The target was a protein of the TolC family from the bacterium Christiangramia, possibly a single domain of the full protein. Its site for the binder, an antibody Fv, was a mostly helical surface of mixed charged and nonpolar side chains, bordered by the C-terminal tail.

Target sequence: MKLKLILLSIFLCFCTDLSSQKKLNRPSGIVGIKSIDSIVAQSFDLYDLLFDYETRIKEGELLCPEDICEVEKIFLNSENIIQEAIAAKVHFKKKNVITRTQATIHLEKAKRAVYYSRTASEKILLAQNVNYE

Starting heavy chain (HC) and light chain (LC) variable domains: VH: EVQLQESGPSLVKPSQTLSLTCSVTGDSVSRGWWSWIRKFPGNKLEYMGYIAKQGDTYYHPSLKSRISITRDTSKNQYYLQLNSVTTEDTATYYCASFLPSVWGAGTTVTVSS VL: DIVLTQSPATLSVTPGDSVSLSCRASQSVDDSLHWYQQKSHESPRLLIKYAVTRVSGIPSRFSGSGSGTDFTLSINSVETEDFGMYFCQQGFDAFRTFGGGTKLEIK

Backbone model:
């Protein structure tokens, strides 16, 4: 019992030291192209939810089955958003150079957020299946 | 310990449907995310697709029009169906976990007249 | 698709040699790069996940390094049971692709 309390205290100290990762930020404003602005919003809504789960895990929380179900939804939604983002150039390729540049910048930020979310959610889910290994 | 075993025909004629079964032991098929992977002659591996725990499926785009992955929780099995096969579908087929960290033994399927 | 190029295609060595196998991605895959071994008449076996994490039960002579586009699998003091094919695989995007493989064979 004493040793378990000491190990838990040491674990909590290490978790606080490891939790200092900077959060990705949404682009300021919108592009004005509905399909692009939707991809950006969905990407960062998903990322913000994932970031909250990662923070909770880094602080020592054990996720319940309902939380694992939500992380699974994050992964699956990220798969779909990534495919939409990869195909998105068609929605602005005929716009003026200013609009195309803005859409490209916002889309690249969205891609960073959703690719991160896919990988991070995958790692969380694979940790739950450690008994397969 | 989870174990995977493929079963199905070793010979399929062109234009027919290839149907393979993966039997899962050591855990419930409903708790895992399961994939099909094939190895062509010449050692090329292709990740064909997977079925998620919720039943959602994701497929390689080159196969999307002819592939189906399904499961049956009562039999603890999941399945590959590949329609309209050609000789280019000749391969060793593996069922596997998602990453995959667990592989079946593999089954060689030849597509030939 | 993300292309993974493995080199060399064939590596001939004597047991006891230390070797490095290369996998290069056509774009960054961050750390989402996995290594598999396939011996003759066997299923592939996962060795290293996420570039550097050795799977439980894999001998310590296997190690992985790299991130982004350039990845290495190292085998320190090759043993006779290590001969076979080695594949890298990326899990960064939805299309999850494999490299073409490196054959490790006895000299």
């Amino acid at each position: 019992m004493k040793l378990k309390l000491i190990l838990l205290s040491i674990f909590l100290c290490f978790c606080t030291d490891l939790s200092s990762q900077k959060k990705l930020n949404r682009p300021s404003g919108i592009v004005g192209i509905k399909s692009i602005d939707s991809i950006v919003a969905q990407s960062f809504d998903l990322y913000d939810l994932l970031f909250d789960y990662e923070t909770r895990i880094k602080e020592g929380e054990l996720l319940c089955p309902e939380d694992i179900c939500e992380v699974e939804k994050i992964f699956l939604n990220s798969e779909n958003i990534i495919q939409e983002a990869i195909a998105a150039k068609v929605h602005f390729k005929k716009k003026n150079v200013i609009t195309r540049t803005q859409a490209t910048i916002h889309l690249e930020k969205a891609k960073r957020a959703v690719y991160y979310s896919r990988t991070a959610s995958e790692k969380i889910l694979l940790a739950q299946n450690v008994n397969y290994e | 310990e989870v174990q995977l075993q493929e079963s199905g025909p070793s010979l399929v004629k062109p234009s027919q449907t290839l149907s393979l079964t993966c039997s899962v032991t050591g855990d419930s098929v409903s708790r895992g995310w399961w994939s099909w992977i094939r190895k062509f002659p010449g050692n090329k591996l292709e990740y064909m697709g997977y079925i998620a725990k919720q039943g959602d499926t994701y497929y390689h785009p080159s196969l999307k029009s002819r592939i189906s992955i399904t499961r049956d929780t009562s039999k603890n099995q999941y399945y590959l169906q590949l329609n309209s096969v050609t000789t280019e579908d000749t391969a060793t087929y593996y069922c596997a976990s998602f990453l995959p960290s667990v592989w079946g033994a593999g089954t060689t399927v030849t597509v030939s007249s | 698709d993300i292309v993974l190029t493995q080199s060399p295609a064939t590596l001939s060595v004597t047991p006891g040699d230390s070797v490095s196998l290369s996998c290069r991605a056509s774009q960054s895959v961050d750390d989402s790069l996995h290594w598999y071994q396939q011996k003759s008449h066997e299923s592939p076996r996962l060795l290293i996940k996420y570039a550097v994490t050795r799977v439980s039960g894999i001998p310590s002579r296997f190690s992985g390094s790299g991130s982004g586009t350039d990845f290495t699998l190292s085998i320190n003091s090759v043993e006779t049971e290590d001969f076979g094919m080695y594949f890298c695989q990326q899990g960064f995007d939805a299309f999850r692709t494999f490299g073409g493989g490196t054959k490790l064979e006895i000299k």

Numbering runs sequentially along each chain, and residues without an HC or LC prefix belong to the target. Every structure and outcome here reflects a prediction model's reading of the interface, and none was measured in a laboratory.

At the start, the HC lay against E72, F75, L76 and E79 and reached Y132 and E133 in the tail, while the LC faced Y115, R118, E122, K123 and L126. Each variant was built on and compared with the template, the best design up to that point.

## Variant 1: HC G32N

HC G32N, in CDR-H1, came out far behind in the prediction. The glycine had only grazed Y132, whereas the asparagine rested against N131 and hydrogen-bonded to its backbone. These added contacts did not explain the loss. Glycine permits backbone angles that other residues resist, so the loop may have needed that freedom.

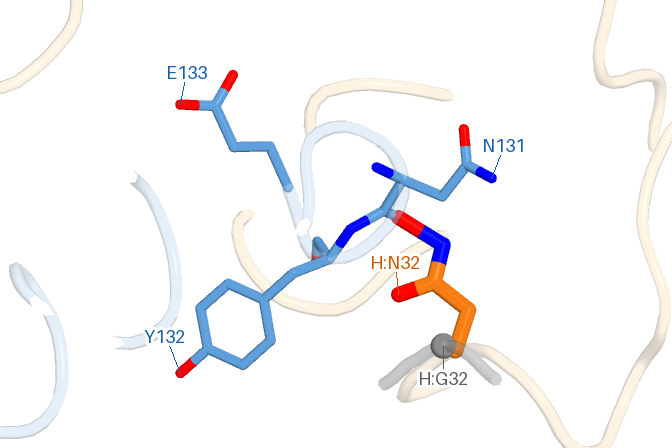
HC G32N near N131, Y132 and E133, with the old side chain in gray, the new one in orange and target residues in blue. Each close-up shows one of several predicted models, with close polar atoms joined by dashes; a bond that most other predictions lack is treated as absent in the text.

## Variant 2: LC F92I/D93T

The CDR-L3 pair LC F92I/D93T made a better predicted binder. Isoleucine kept both the phenylalanine's contact with Y115 and its backbone hydrogen bond to R118. Threonine gave up the aspartate's corresponding contacts and sat loosely near E79, I82, I86 and R118. Elsewhere, LC Y50 gained packing against T119 and E122.

Removing a negative charge near E79 and two isoleucines may have helped, although neither mutation could be credited alone. This variant became the template.

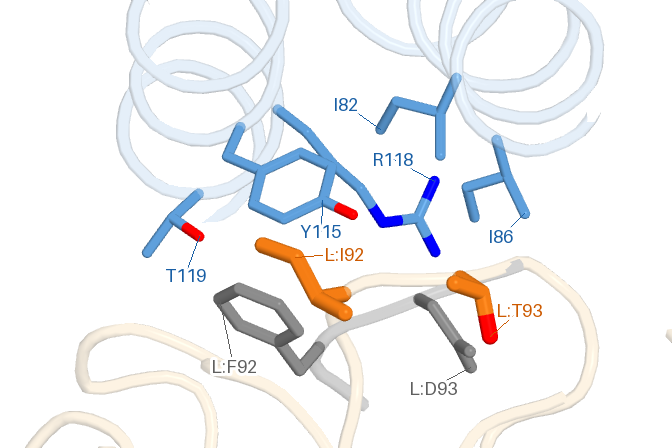
LC F92I/D93T with I82, I86, Y115, R118 and T119.

## Variant 3: HC S97W/LC Y50D

With HC S97W/LC Y50D, computed binding fell sharply. In the template, HC S97 in CDR-H3 touched Y132 and hydrogen-bonded to E133, while LC Y50 in CDR-L2 lay across T119, E122 and K123 and hydrogen-bonded to E122. The model could not place the variant reliably, so no new contacts could be read. Crowding by tryptophan, loss of the tyrosine ring, or both could have been responsible.

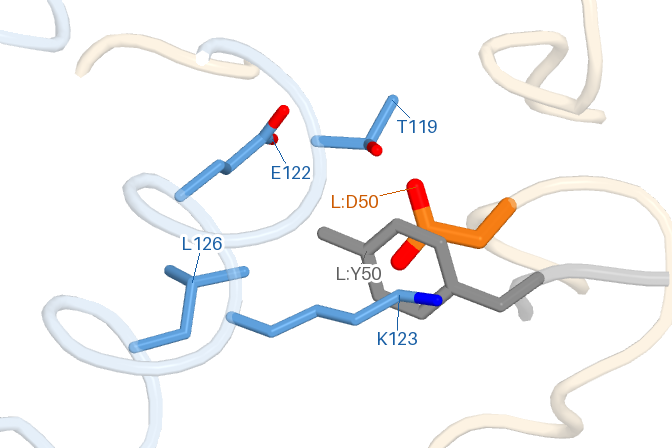
LC Y50D with T119, E122, K123 and L126.

## Variant 4: LC Q27I

LC Q27I left predicted binding essentially unchanged. This CDR-L1 position traded a glancing contact with Y115 for a nonpolar one with I86, a reasonable partner for isoleucine. Across the interface, however, E72 lost its salt bridge with HC K53 and its hydrogen bond with HC Q54. The gain and losses may have offset each other, and the template was retained.

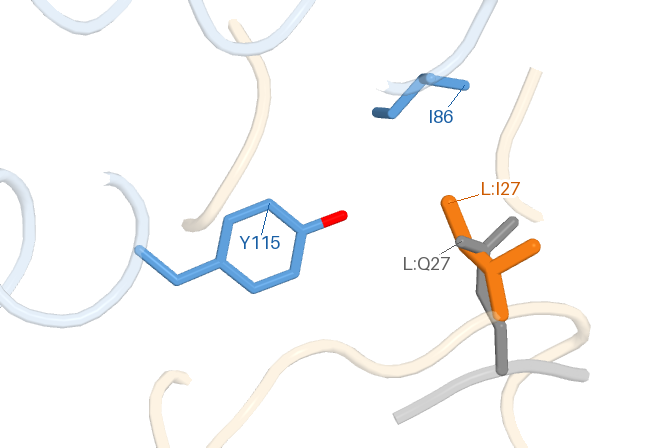
LC Q27I with I86 and Y115.

## Variant 5: LC I92V/T93N

LC I92V/T93N was about as likely to bind as the template, by the model. Valine preserved the contact with Y115 and the backbone hydrogen bond to R118, and asparagine remained as loosely engaged as threonine had been. CDR-L3 seemed to tolerate a smaller branched residue followed by another neutral polar one. Neither mutation was kept.

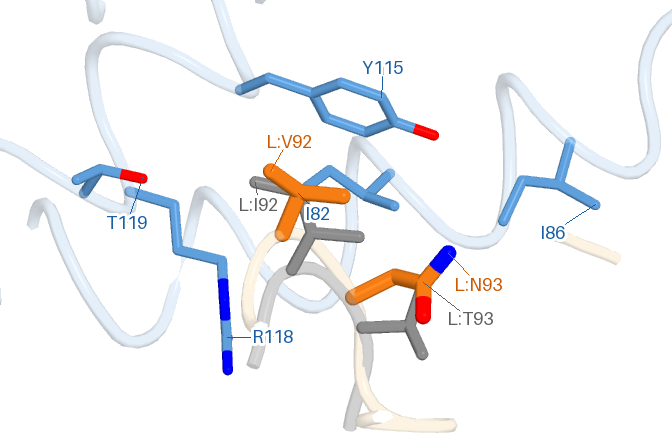
LC I92V/T93N with I82, I86, Y115, R118 and T119.

## Variant 6: LC R96N

LC R96N, in CDR-L3, came out roughly level in the prediction. The arginine had formed a salt bridge with E122 but also stood close to the positively charged R118. Asparagine made no lasting contact with the target. An attraction and a repulsion thus disappeared together, which may explain the small net effect. The template kept its arginine.

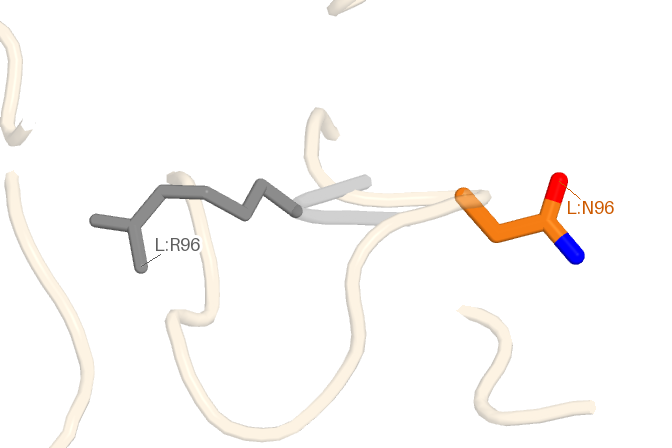
LC R96N, with the old binder superimposed on the new pose and no target residue near enough to draw.

## Variant 7: LC T53N

Computed binding hardly moved with LC T53N. Neither threonine nor asparagine engaged the target consistently from this CDR-L2 position, so exchanging one small polar residue for another probably had little to act on. The template stayed as it was.

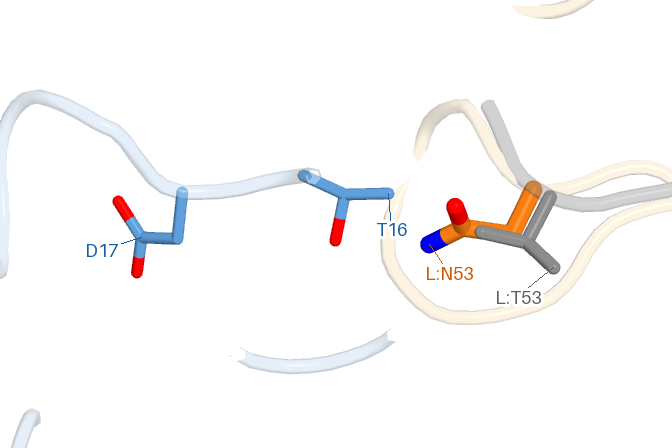
LC T53N with the target's T16 and D17.

## Variant 8: LC D31Y/A94D

LC D31Y/A94D was a much poorer predicted binder. In CDR-L1, the aspartate's salt bridge with K123 vanished, and tyrosine found no stable partner. In CDR-L3, alanine had sat lightly against E79, Q83 and R118, but its replacement only brushed K93 in a shifted pose. HC Y50 also lost its hydrogen bond to E79.

Placing a carboxylate near E79 while removing a salt bridge could have unsettled the complex, but the two effects were not separated.

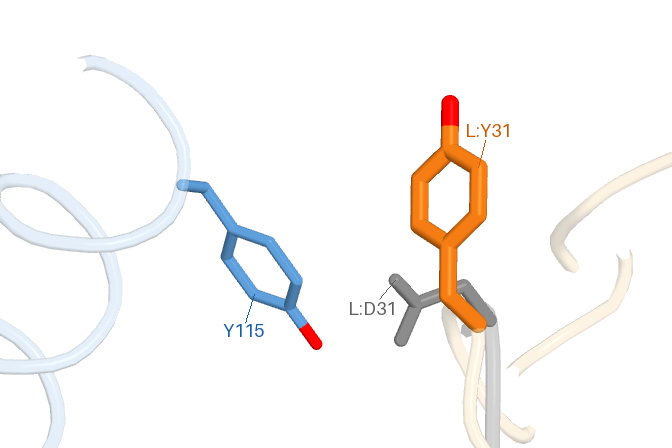
LC D31Y/A94D, shown at LC D31Y with Y115, the old binder superimposed on the new pose.

## Variant 9: LC G91Y

The model judged LC G91Y far less likely to bind. The CDR-L3 glycine had offered a backbone hydrogen bond to R118. Tyrosine instead pressed against F75, R118 and E122 and hydrogen-bonded to E79, while the binder shifted and HC W33 lost contact with L125. The ring probably made room for itself by displacing the Fv, so its local gains came at a cost to the overall fit.

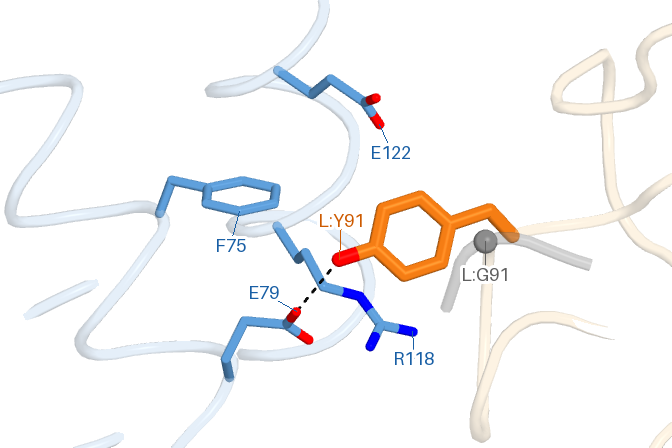
LC G91Y with F75, E79, R118 and E122.

## Variant 10: HC V102A

HC V102A lowered computed binding. Valine, at the end of CDR-H3, had only skimmed Y132, and alanine had no persistent target contact. HC V2, HC W34 and HC S97 also lost hold of Y132. Because the first two of these contacts had also disappeared in neutral variants, the tail was an incomplete explanation. The valine may have helped support its own loop.

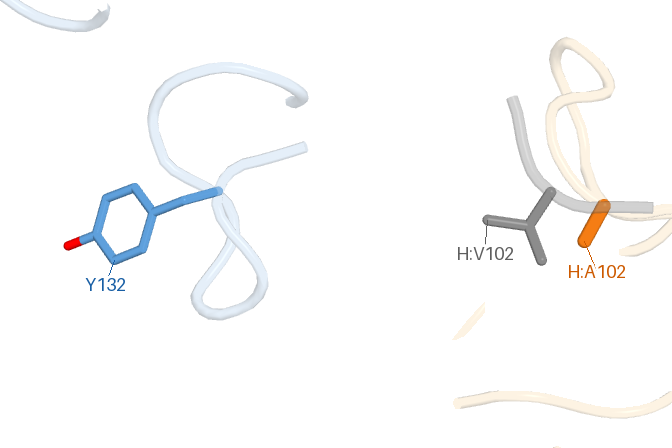
HC V102A with Y132.

## Variant 11: LC Y50H

LC Y50H fell well behind the template in the prediction. Histidine kept the hydrogen bond to E122 and still lay against E122 and K123, but it missed T119. The HC contacts around Y132 also rearranged. Keeping the hydrogen bond was evidently not enough, which suggested that tyrosine's larger, less polar ring mattered for covering this part of the helix.

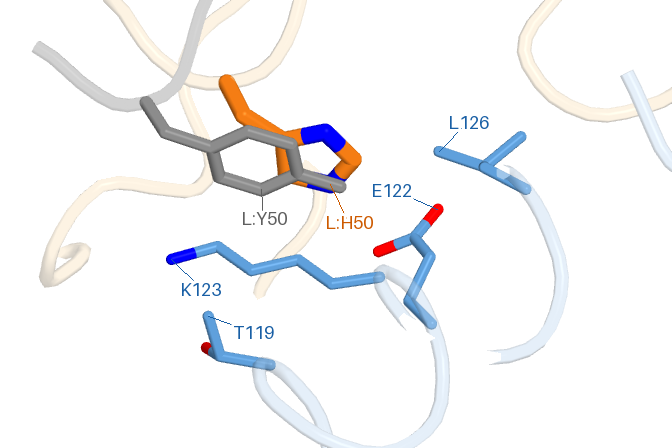
LC Y50H with T119, E122, K123 and L126.

## Variant 12: LC Y50D

On its own, LC Y50D was expected to hurt binding severely. Aspartate retained none of the tyrosine's contacts with T119, E122 or K123, and new HC contacts with the tail did not compensate. A short acidic side chain could not cover the same surface and would probably be repelled by E122. This mutation could therefore have accounted for the outcome of variant 3, leaving the effect of HC S97W unknown.

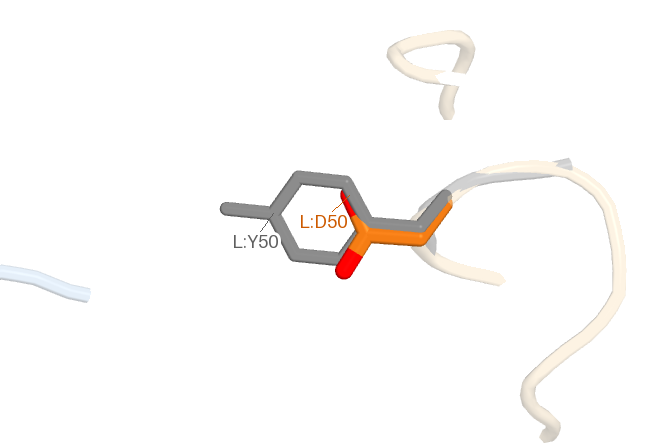
LC Y50D, with the old binder superimposed on the new pose and no target residue within drawing range.

## Variant 13: HC W33L

HC W33L came out ahead in the prediction. The CDR-H1 tryptophan had spread over E72, F75, L76 and L125, with a backbone hydrogen bond to Y132, whereas leucine made only light contact with E72, F75 and L125. CDR-H2 took up the work: HC Y50 now met F75, and HC K53 lay against L125 and exchanged its salt bridge with E72 for a backbone hydrogen bond.

The smaller side chain may have let the neighboring loop settle onto the helices. HC W33L joined the template.

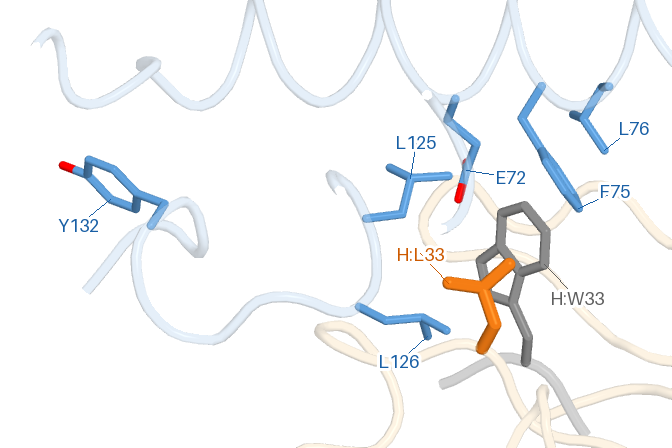
HC W33L with E72, F75, L76, L125, L126 and Y132.

## Variant 14: LC T93K

Computed binding dropped steeply with LC T93K. Threonine had been loosely adjacent to I82, Q83, I86 and R118, while lysine only grazed E79 and R118 and formed no salt bridge. HC Y50 lost F75 and L76, and HC K53 lost L125. A long cation may have been poorly suited to a spot flanked by isoleucines and R118, disturbing the fit as far away as CDR-H2.

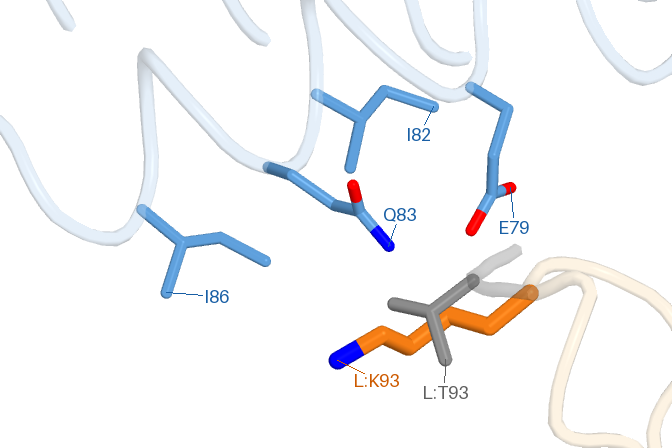
LC T93K with E79, I82, Q83 and I86.

## Variant 15: LC R96K

Although it conserved charge, LC R96K gave a far poorer predicted binder. Lysine only just reached E122 and did not reproduce the arginine's salt bridge. HC contacts with E72, F75 and L125 were lost as well.

Asparagine had been tolerated here, so the salt bridge alone was an unlikely explanation. Lysine may have kept the cost of a positive charge at the interface without a good partner. The templates also differed, and HC W33L may have made the arginine more important.

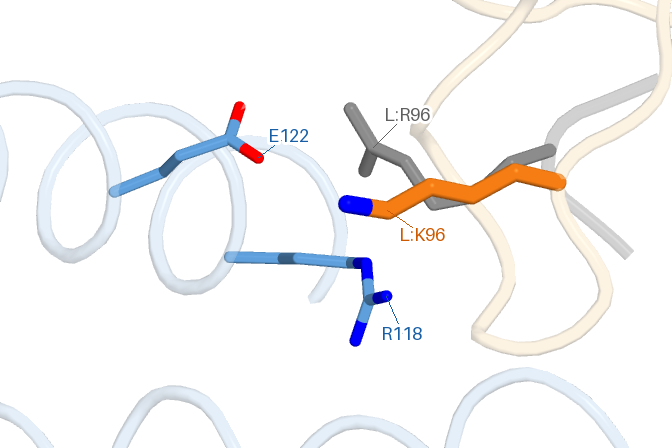
LC R96K with R118 and E122.

## Variant 16: LC A94N

LC A94N was more likely to bind, according to the model. Where alanine had only brushed E79 and Q83, asparagine nestled against E79, hydrogen-bonded to it through the backbone, and also hydrogen-bonded to R118. A neutral amide plausibly suited this gap between opposite charges.

The gain came despite losing both the salt bridge from LC D31 to K123 and the backbone bond from LC G91 to R118, and despite HC D56 approaching the like-charged E72. This variant became the template.

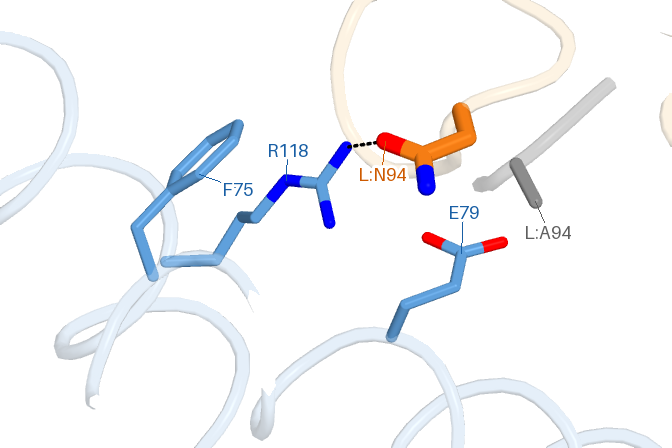
LC A94N with F75, E79 and R118.

## Variant 17: LC T93R/N94D

LC T93R/N94D came out behind in the prediction. Arginine replaced the threonine's loose contacts with packing against E79 and I82 and a salt bridge to E79. Aspartate kept the backbone bond to E79 and formed a salt bridge with R118, while LC Q27 lost contact with I86.

The new ion pairs may not have repaid the cost of stripping water from charged groups, particularly with the aspartate beside E79. The individual contributions remained unresolved, and neither mutation was adopted.

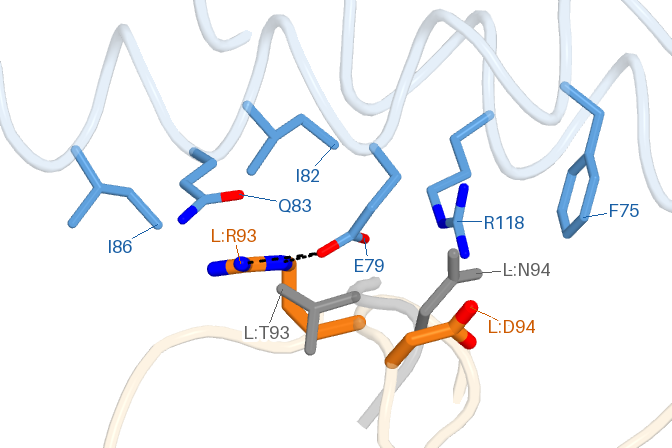
LC T93R/N94D with F75, E79, I82, Q83, I86 and R118.

## The resulting design

The best design overall was variant 16, carrying HC W33L and LC F92I/D93T/A94N. It was a far better predicted binder than the starting Fv, and the model was confident of its interface.

Final sequences: VH: EVQLQESGPSLVKPSQTLSLTCSVTGDSVSRGLWSWIRKFPGNKLEYMGYIAKQGDTYYHPSLKSRISITRDTSKNQYYLQLNSVTTEDTATYYCASFLPSVWGAGTTVTVSS VL: DIVLTQSPATLSVTPGDSVSLSCRASQSVDDSLHWYQQKSHESPRLLIKYAVTRVSGIPSRFSGSGSGTDFTLSINSVETEDFGMYFCQQGITNFRTFGGGTKLEIK

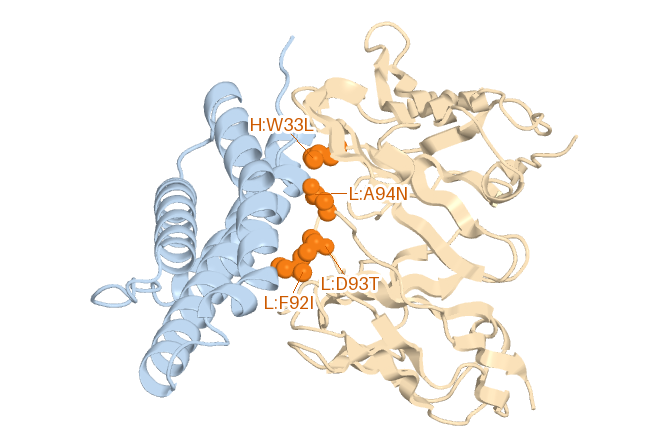
The whole final complex, with the target in pale blue, the binder in pale orange and side chains that differ from the start as orange spheres.

## What the target asked of a binder

The predictions favored a binder seated on the helices, with no firm hold on Y132 or E133. On the HC side, leucine was preferred to tryptophan at position 33. HC Y50 and HC F98 supplied aromatic cover for F75 and, between them, L76, E122 and L126, while HC K53 and HC Q54 hydrogen-bonded to E72.

On the LC side, the model favored tyrosine at 50 across T119, E122 and K123, a branched nonpolar residue at 92 against Y115, a small neutral residue at 93, and asparagine at 94 between E79 and R118. Arginine at 96 paired with E122 and was best not exchanged for lysine.

The predictions argued against replacing HC G32 with asparagine or LC G91 with a bulky ring, and against shrinking HC V102 or LC Y50. Charged residues at LC 93 and 94 also appeared best avoided, though most were tested only in pairs. Throughout, extra local contacts were a poor guide to predicted binding unless the rest of the Fv stayed well seated.